Changing a nanobody side by side with a helical target

The target is the signal recognition particle from Rhizobium sp. 60-20, in a chain that may be only one domain of it. The binder is a nanobody, a single antibody domain that meets its target mainly through three loops, CDR1, CDR2 and CDR3, held up by a conserved framework. Everything reported here about structure and binding is computed, not measured: the effects are plausible predictions from a structural model that no experiment has checked. Residues are numbered sequentially along each chain shown, not by an antibody numbering scheme.

Target sequence: MVILTVGMLGISTPCLAKDSGNLAMQLGRTLAAEQICDLTFDPDAIANFIKKNVPENDMEFSDLVSGSTVLTQSGAQSMSASSKVAFCTQEERVAHSLGFIK

Starting design: EVQLVESGGGLVQPGGSLRLSCAASGRTFSTYAVGWFRQAPGKGRELVASINDDGSTTYYPDSVEGRFTISRDNAKRMVYLQMNSLRAEDTAVYYCAAPRFDGDVLGLLYWGQGTQVTVSS

Co-folded model of the target and the binder:
């Protein structure tokens, strides 16, 4: 089930903002995985994903992505090796599904 | 699960100081990084400070560097934000947040309810 479809159907502002906030936090977590998991993401794929899924006038999105990325990187500093493997395994699959790697 | 509750907001004059508190309950607090975000009227939430689980690493954006200090007391399950030299543009609702690593929903943070800070003459 793709959560993005609710926000894209012209539903009321609360649904769009909620979807945009969840997307920003998801993206921030996945972007943090580039450094945490030693992955290399395609910058054009990231830019295209944002252009496709985020309205140009969403002033909240960029700040929340940046903050979520930083906070996730901070949280990862104390991860055990097995927790890091679990996190990176999941985030690599997410990055692949979003088109950021391959 | 983690529950976060902010306190310490209020009305202060420009140049003044406030100390915000974030009380955590639930699972082991010492296993989570904590960040302070703020949301000004009509704007998005932005990170203004973060601290890792043992307090050894902190982060601040340029807009608050040198004015805000994040700290933690893991024995009391508290995270603090000391805000000095406050300006009108610091007026916002301040939230504490912690990242999820339990893997049940990608991209979510645990959030508190927020505490209002108003900097006004």
């Amino acid at each position: 089930m793709v959560i993005l479809t609710v926000g894209m159907l012209g539903i009321s502002t609360p649904c769009l903002a909620k979807d945009s906030g969840n997307l920003a936090m998801q993206l921030g977590r996945t972007l943090a995985a580039e450094q945490i998991c030693d992955l290399t993401f395609d910058p054009d794929a990231i830019a295209n994903f944002i252009k496709k899924n985020v309205p140009e006038n969403d002033m909240e999105f960029s700040d929340l992505v940046s903050g979520s990325t930083v906070l996730t990187q901070s949280g990862a500093q104390s991860m055990s090796a097995s927790s890091k493997v679990a996190f990176c395994t999941q985030e690599e699959r997410v990055a692949h599904s979003l088109g950021f790697i391959k | 699960e983690v529950q976060l509750v902010e306190s310490g907001g209020g009305l202060v004059q420009p140049g003044g100081s406030l100390r915000l508190s974030c009380a955590a309950s639930g699972r082991t607090f010492s296993t989570y990084a904590v960040g302070w975000f703020r949301q000004a009227p009509g704007k998005g939430r932005e990170l203004v400070a973060s601290i890792n689980d043992d307090g050894s690493t902190t982060y601040y954006p340029d807009s608050v560097e040198g004015r805000f200090t994040i700290s933690r007391d893991n024995a009391k399950r508290m995270v603090y934000l000391q805000m000095n030299s406050l300006r009108a543009e610091d007026t916002a609702v301040y939230y504490c947040a912690a990242p999820r690593f339990d893997g049940d929903v990608l991209g979510l943070l645990y959030w508190g309810q927020g505490t209002q800070v108003t900097v006004s003459s």

The starting design is modelled against a surface made mostly of helices. Its centre is greasy. From the binder's framework, Phe37 meets target Leu64, Gly67 and Leu71, Leu47 meets Gly67 and Val70, and Trp111 meets Met25 and Leu64. CDR3 adds Pro99 against Leu71, Leu109 against Met25 and Leu71, and Phe101, which rests among Thr72, Gly75, Ala76, Met79 and Phe87. The rim is more polar. In CDR2, Asn52 and Thr57 hydrogen-bond to target Gln77 and Asp53 to Ser78, while Tyr59 lies against Val70. In CDR1, Ala33 sits on Ser74. The backbone of Arg100 hydrogen-bonds to target Arg29, and framework Glu46 lies close to Asp63, two negative charges facing each other. This design is the first reference.

The first variant carries F101H, in CDR3. Phe101 is the binder residue with the most hydrophobic neighbours on the target, touching Thr72, Gly75, Ala76, Met79 and Phe87. The mutation is predicted to be severely damaging, and the reference stands. His101 keeps only faint contact with Met79 and Ser83, and Glu46 no longer lies against Asp63. Histidine is smaller and more polar than phenylalanine, which probably suits this greasy patch poorly.

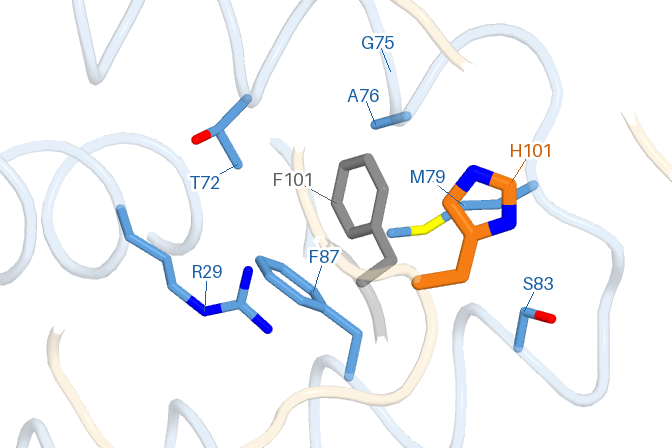
Close-up of F101H, with the old side chain in gray, the new one in orange and target residues Arg29, Thr72, Gly75, Ala76, Met79, Ser83 and Phe87 in blue. Each close-up shows one of several predicted models, with close polar atoms joined by dashes; a bond that most other predictions lack is treated as absent in the text.

The next variant places a larger aromatic ring at the same site, F101W, where the phenylalanine of the reference fills the patch from Thr72 to Phe87. This variant is predicted to bind more weakly, and the reference is unchanged. Trp101 touches Arg29, Thr72, Gly75 and Phe87 but loses Ala76 and Met79, and the contact of Glu46 with Asp63 goes too. The bulkier side chain may simply not fit the space that phenylalanine occupies.

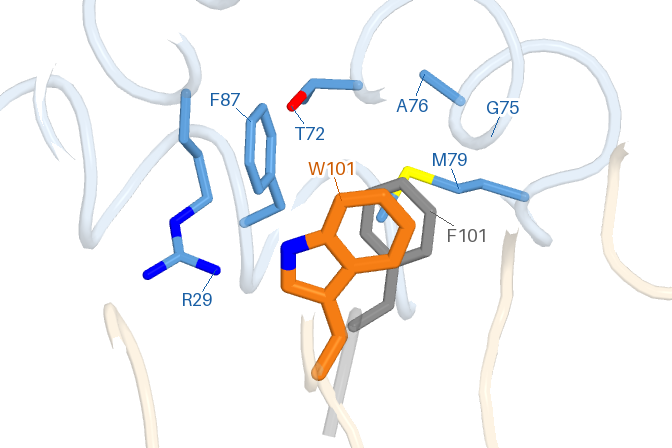
Close-up of F101W, with target residues Arg29, Thr72, Gly75, Ala76, Met79 and Phe87.

F101W returns in a third variant, now with two more CDR3 mutations, L106R and G107A. In the reference, Leu106 has only light contact with target Gln26, Arg29 and Gln90, and Gly107 with Met25 and Arg29. Together the three mutations are predicted to be tolerated: affinity is computed to be about the same, so the reference is kept. Here Trp101 recovers all five of phenylalanine's neighbours, Arg106 grazes Asn22, Ala107 has no lasting contact, and the neighbouring Leu108 gains contact with Met25. Tryptophan can evidently be modelled in this patch, though which of the accompanying mutations helps it there cannot be told.

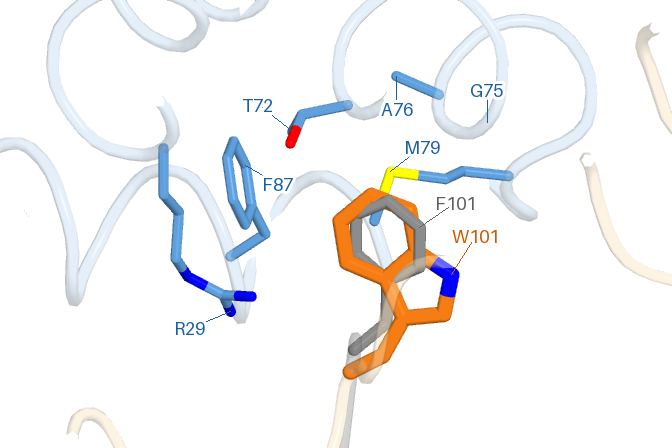
Close-up of F101W in the variant that also carries L106R and G107A, with target residues Arg29, Thr72, Gly75, Ala76, Met79 and Phe87.

Another triple variant combines I51L in CDR2 with R100L and F101Y in CDR3. Ile51 only brushes Ser74, Arg100 gives its backbone hydrogen bond to target Arg29, and Phe101 has its full set of hydrophobic neighbours. The combination is a poorer predicted binder, and the reference remains. The whole binder settles differently: Tyr101 is left with slight contact to Arg29, Leu100 loses the hydrogen bond, and Asn52 loses its bond to Gln77. Tyr32 now reaches Met79 and Ser83, and Phe37 reaches Met25, without making up the difference. The added hydroxyl of tyrosine may be unwelcome in a greasy patch, but the three mutations cannot be separated.

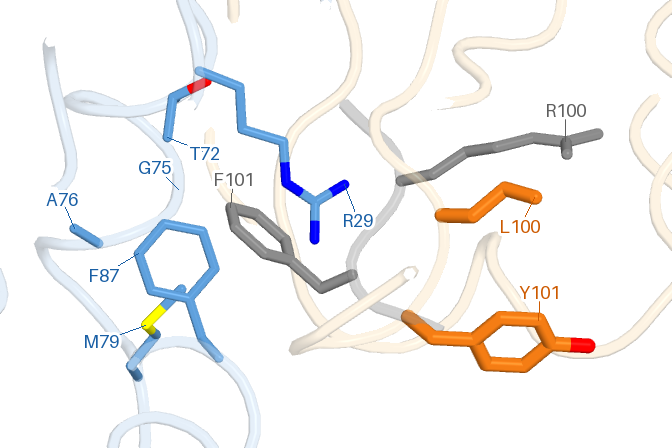
Close-up of F101Y and R100L, with target residues Arg29, Thr72, Gly75, Ala76, Met79 and Phe87.

The following variant spreads its mutations over two loops: D53W in CDR2, and A97V and L109V in CDR3. Asp53 hydrogen-bonds to target Ser78, Ala97 lightly touches Leu71, and Leu109 lies against Met25 and Leu71. Predicted affinity is essentially unchanged, and the reference carries on. Trp53 exchanges the hydrogen bond for surface contact with Ser78, Val97 touches Leu71 as lightly as alanine did, and Val109 keeps Met25 but not Leu71. Elsewhere, framework Arg45 forms a salt bridge with target Glu60, as well as a backbone hydrogen bond to it. Gains and losses may cancel here, with opposite charges pairing at Glu60 on one side and a shorter side chain at 109 on the other.

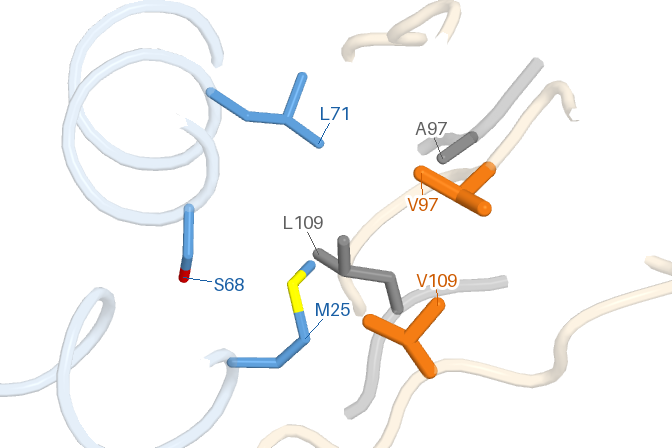
Close-up of L109V and A97V, with target residues Met25, Ser68 and Leu71.

G35S, a single mutation, concerns a CDR1 glycine whose only neighbour on the target is Leu71, lightly touched. It is computed to be strongly unfavorable, and the reference does not move. The model finds no placement of this variant that can be trusted, so there are no new contacts to read. One possible reason is size: any side chain here takes up room that glycine leaves free.

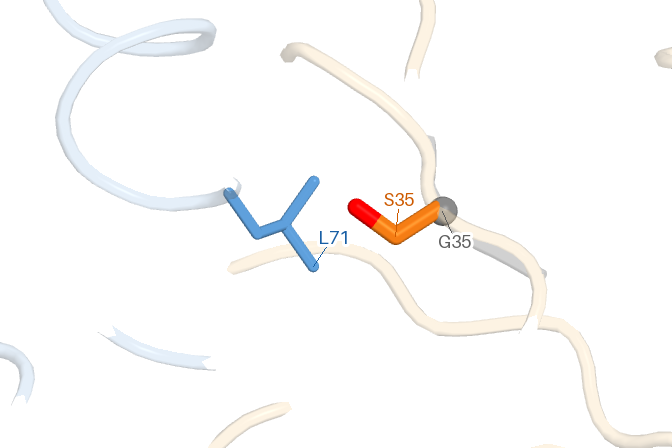
Close-up of G35S, with the variant laid onto the earlier design's pose and target residue Leu71.

Three loop positions change together in the variant with N52Y, R100Y and G107E. Asn52 hydrogen-bonds to target Gln77, the backbone of Arg100 to Arg29, and Gly107 lies lightly by Met25 and Arg29. The variant is predicted to bind far more weakly, and the reference is retained. Again the modelled position of the binder is unreliable, so the loss cannot be traced to particular contacts or to any one of the three mutations.

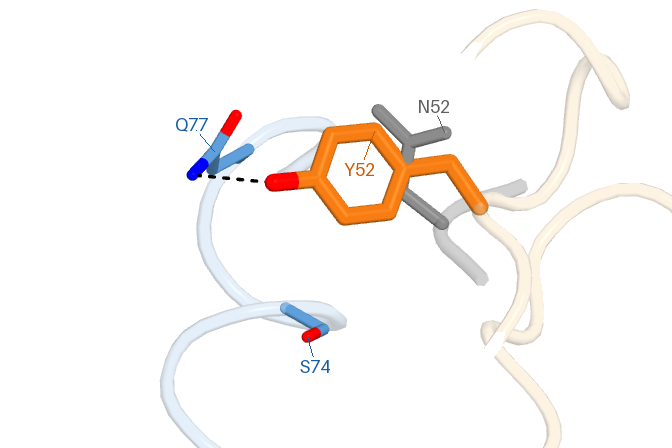
Close-up of N52Y, with target residues Ser74 and Gln77.

P99K acts on a CDR3 proline that rests against target Leu71. The mutation is predicted to be highly damaging, and the reference holds. No dependable arrangement of the complex emerges. A long, positively charged lysine is probably a poor partner for a leucine, where the compact, nonpolar proline is at home.

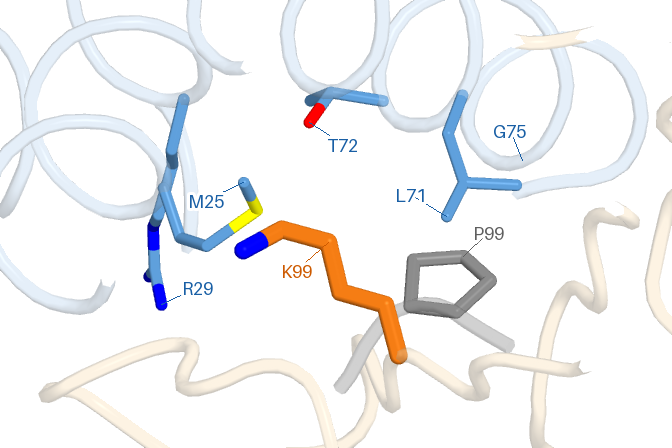
Close-up of P99K, with target residues Met25, Arg29, Leu71, Thr72 and Gly75.

Position 35 comes up again with G35Y, which puts a large aromatic side chain where glycine only skims Leu71. This variant, too, is a much poorer predicted binder, and the reference stays in place. As with serine, the model commits to no believable position. Serine and tyrosine differ greatly in size and share little beyond being larger than glycine, which fits the idea that the site has no room to spare.

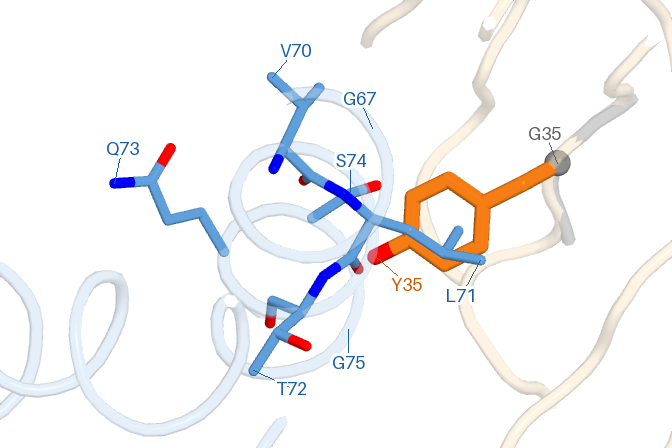
Close-up of G35Y, with the variant laid onto the earlier design's pose and target residues Gly67, Val70, Leu71, Thr72, Gln73, Ser74 and Gly75.

L108Q exchanges a greasy CDR3 side chain for a polar one. Leu108 makes only light contact with target Asn22 and Met25. Predicted affinity is higher, so L108Q is carried forward and the design containing it becomes the reference. Gln108 touches the same two residues just as lightly, so the contacts do not explain the gain.

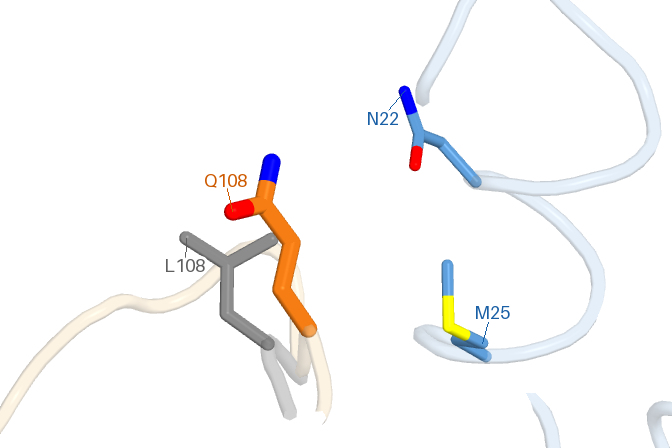
Close-up of L108Q, with target residues Asn22 and Met25.

On this new reference, L109F enlarges the neighbouring side chain, which lies against Met25 and Leu71. The mutation is predicted to be advantageous, and the reference now contains both L108Q and L109F. Phe109 keeps both contacts and adds Arg29. Around it, Phe37 trades Gly67 for Met25, the backbone of Gly44 hydrogen-bonds to Glu60, and Glu46 is no longer close to the like-charged Asp63, while Thr31 loses a backbone hydrogen bond to Ser78. The larger aromatic surface is a likely reason for the gain.

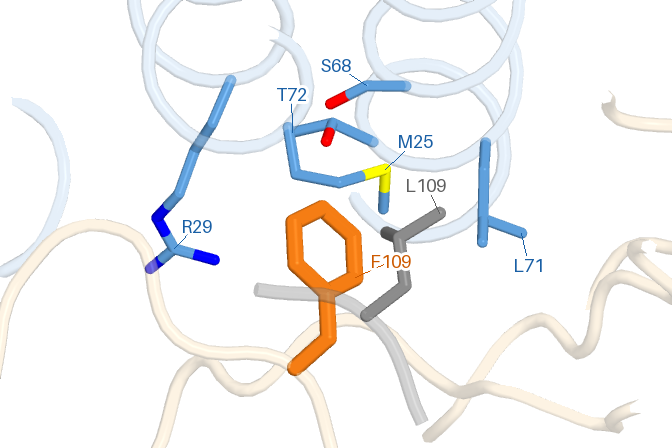
Close-up of L109F, with target residues Met25, Arg29, Ser68, Leu71 and Thr72.

F101L returns to the phenylalanine that sits among Thr72, Gly75, Ala76, Met79 and Phe87, and keeps the site hydrophobic without the ring. It is predicted to bind more weakly, and the reference is unaltered. Leu101 still meets Gly75, Met79 and Phe87 but gives up Thr72 and Ala76. Greasiness alone therefore seems insufficient; the smaller side chain covers less of the patch.

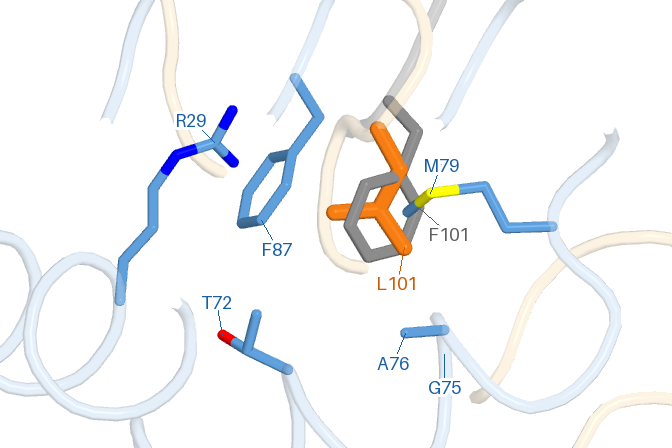
Close-up of F101L, with target residues Arg29, Thr72, Gly75, Ala76, Met79 and Phe87.

A97G removes the small side chain at the start of CDR3, which has only a light touch on Leu71. The mutation is computed to be very unfavorable, and the reference is kept. Gly97 itself still skims Leu71, but Phe101 loses Ala76 and Phe109 loses Arg29, while Leu106 gains Gln26. Glycine makes a backbone more flexible, so the loop may hold its other residues less well.

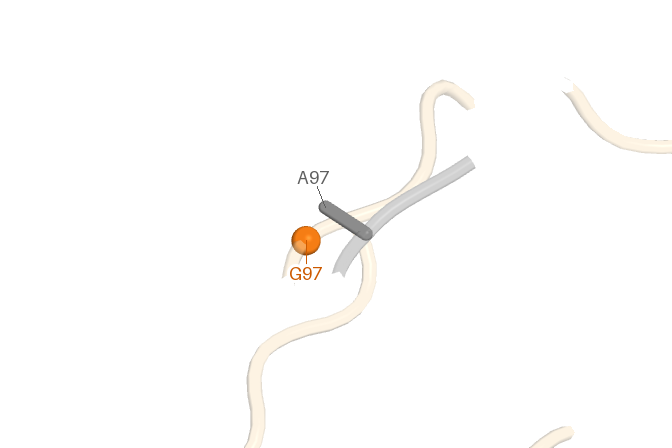
Close-up of A97G, with no target residue near enough to be drawn.

The next variant joins A33Q in CDR1 to R100S and G107R in CDR3. Ala33 rests on Ser74, the backbone of Arg100 hydrogen-bonds to Arg29, and Gly107 lightly touches Arg29. Predicted affinity is much lower, and the reference persists. The binder shifts on the target. Arg107 gains a great deal: a salt bridge with Glu91, hydrogen bonds to Thr30 and to the backbone of Gln26, and contact with Gln90 and Val94, despite lying near the like-charged Arg29. Gln33 hydrogen-bonds to the backbone of Leu71 and touches Gly75. Against this, Ser100 has no stable contact, Asn52 loses Gln77, and Phe101 loses Thr72. New contacts at one position evidently do not guarantee a better whole.

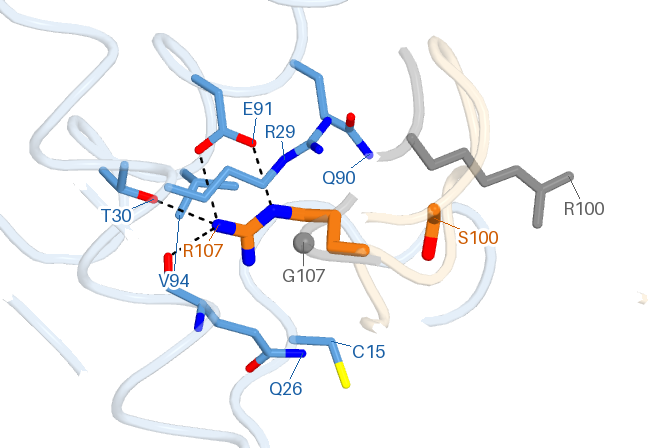
Close-up of G107R and R100S, with target residues Cys15, Gln26, Arg29, Thr30, Gln90, Glu91 and Val94.

G107R appears once more, this time with V105G and F109P, all in CDR3. Val105 has no steady contact, Gly107 only a light one with Arg29, and Phe109 lies against Met25, Arg29 and Leu71. The trio is a better predicted binder, and all three mutations join L108Q in the reference, with proline replacing phenylalanine at 109. Arg107 again pairs with Glu91 and hydrogen-bonds to Thr30 and the backbone of Gln26, and Gln108 now hydrogen-bonds to the backbone of Asn22. Pro109 keeps only Met25, and Gly105 just grazes Gln90. The opposite charges of Arg107 and Glu91 are a plausible source of the gain, though the shares of the three mutations are not separated.

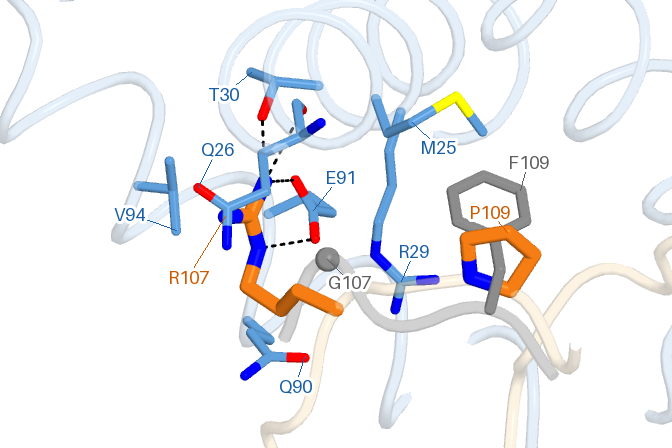
Close-up of G107R and F109P, with target residues Met25, Gln26, Arg29, Thr30, Gln90, Glu91 and Val94.

Against that reference stands a variant with A33Q, R100S and L106P. Ala33 lies on Ser74, Arg100 provides its backbone hydrogen bond to Arg29, and Leu106 brushes Gln26. The combination is predicted to be strongly damaging, and the reference stays as it was. Ser100 keeps the backbone hydrogen bond this time, but Gln33 moves to Leu71 and Gly75, Pro106 has no firm contact, and the binder is displaced. Phe101 loses Thr72 and Gly75, a likely part of the cost, while the new hydrogen bond from Trp111 to Asn22 does not compensate.

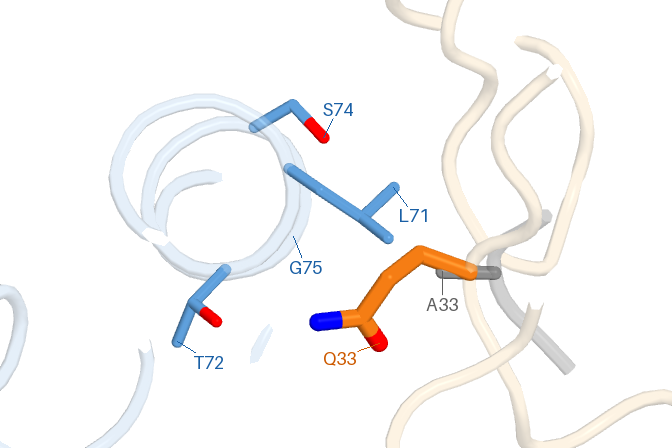
Close-up of A33Q, with the old binder laid onto the new pose and target residues Leu71, Thr72, Ser74 and Gly75.

The best design overall is therefore the reference carrying V105G, G107R, L108Q and L109P relative to the start, and it is predicted to bind far more tightly than the starting design.

Final design: EVQLVESGGGLVQPGGSLRLSCAASGRTFSTYAVGWFRQAPGKGRELVASINDDGSTTYYPDSVEGRFTISRDNAKRMVYLQMNSLRAEDTAVYYCAAPRFDGDGLRQPYWGQGTQVTVSS

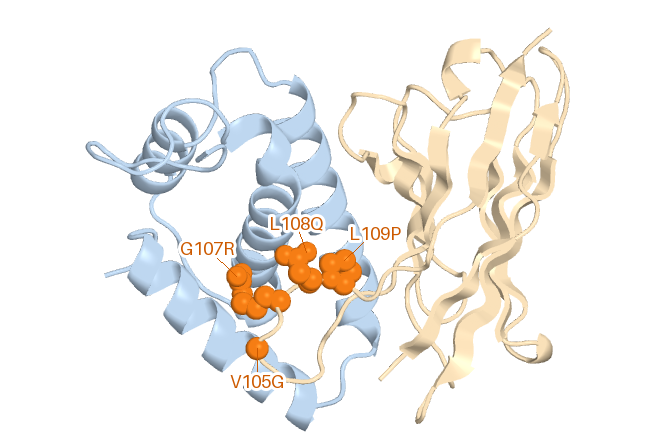
The whole final complex, with the target in pale blue, the binder in pale orange and the side chains that differ from the start as orange spheres.

Taken together, the predictions favor a binder that covers the target's greasy centre and pairs with the charged and polar groups beside it. Position 101 matters most clearly: phenylalanine suits the patch of Thr72, Gly75, Met79 and Phe87, while histidine and leucine are each predicted to be worse, and tryptophan holds level only in company with other mutations. Position 99 favors a compact, nonpolar proline against Leu71 over a charged lysine. Position 35 favors glycine, and position 97 a small side chain rather than none, since alanine outperforms glycine and valine is tolerated in a combination. Position 109 accepts several nonpolar residues; phenylalanine improves on leucine by itself, whereas proline is supported only within a successful trio. At position 107, arginine can reach Glu91, Thr30 and Gln26, but it appears in one better and one much poorer combination, so its benefit depends on the rest of the binder staying in place. Glutamine at 108 is favored for reasons the contacts leave open. Changes to Ala33 and Arg100 are best approached with caution, because every combination containing them is predicted to be worse, although neither is tested alone. What to avoid, on this evidence, is polarity or lost bulk at 101, charge at 99, any added side chain at 35, and gains at the rim that come at the expense of the centre.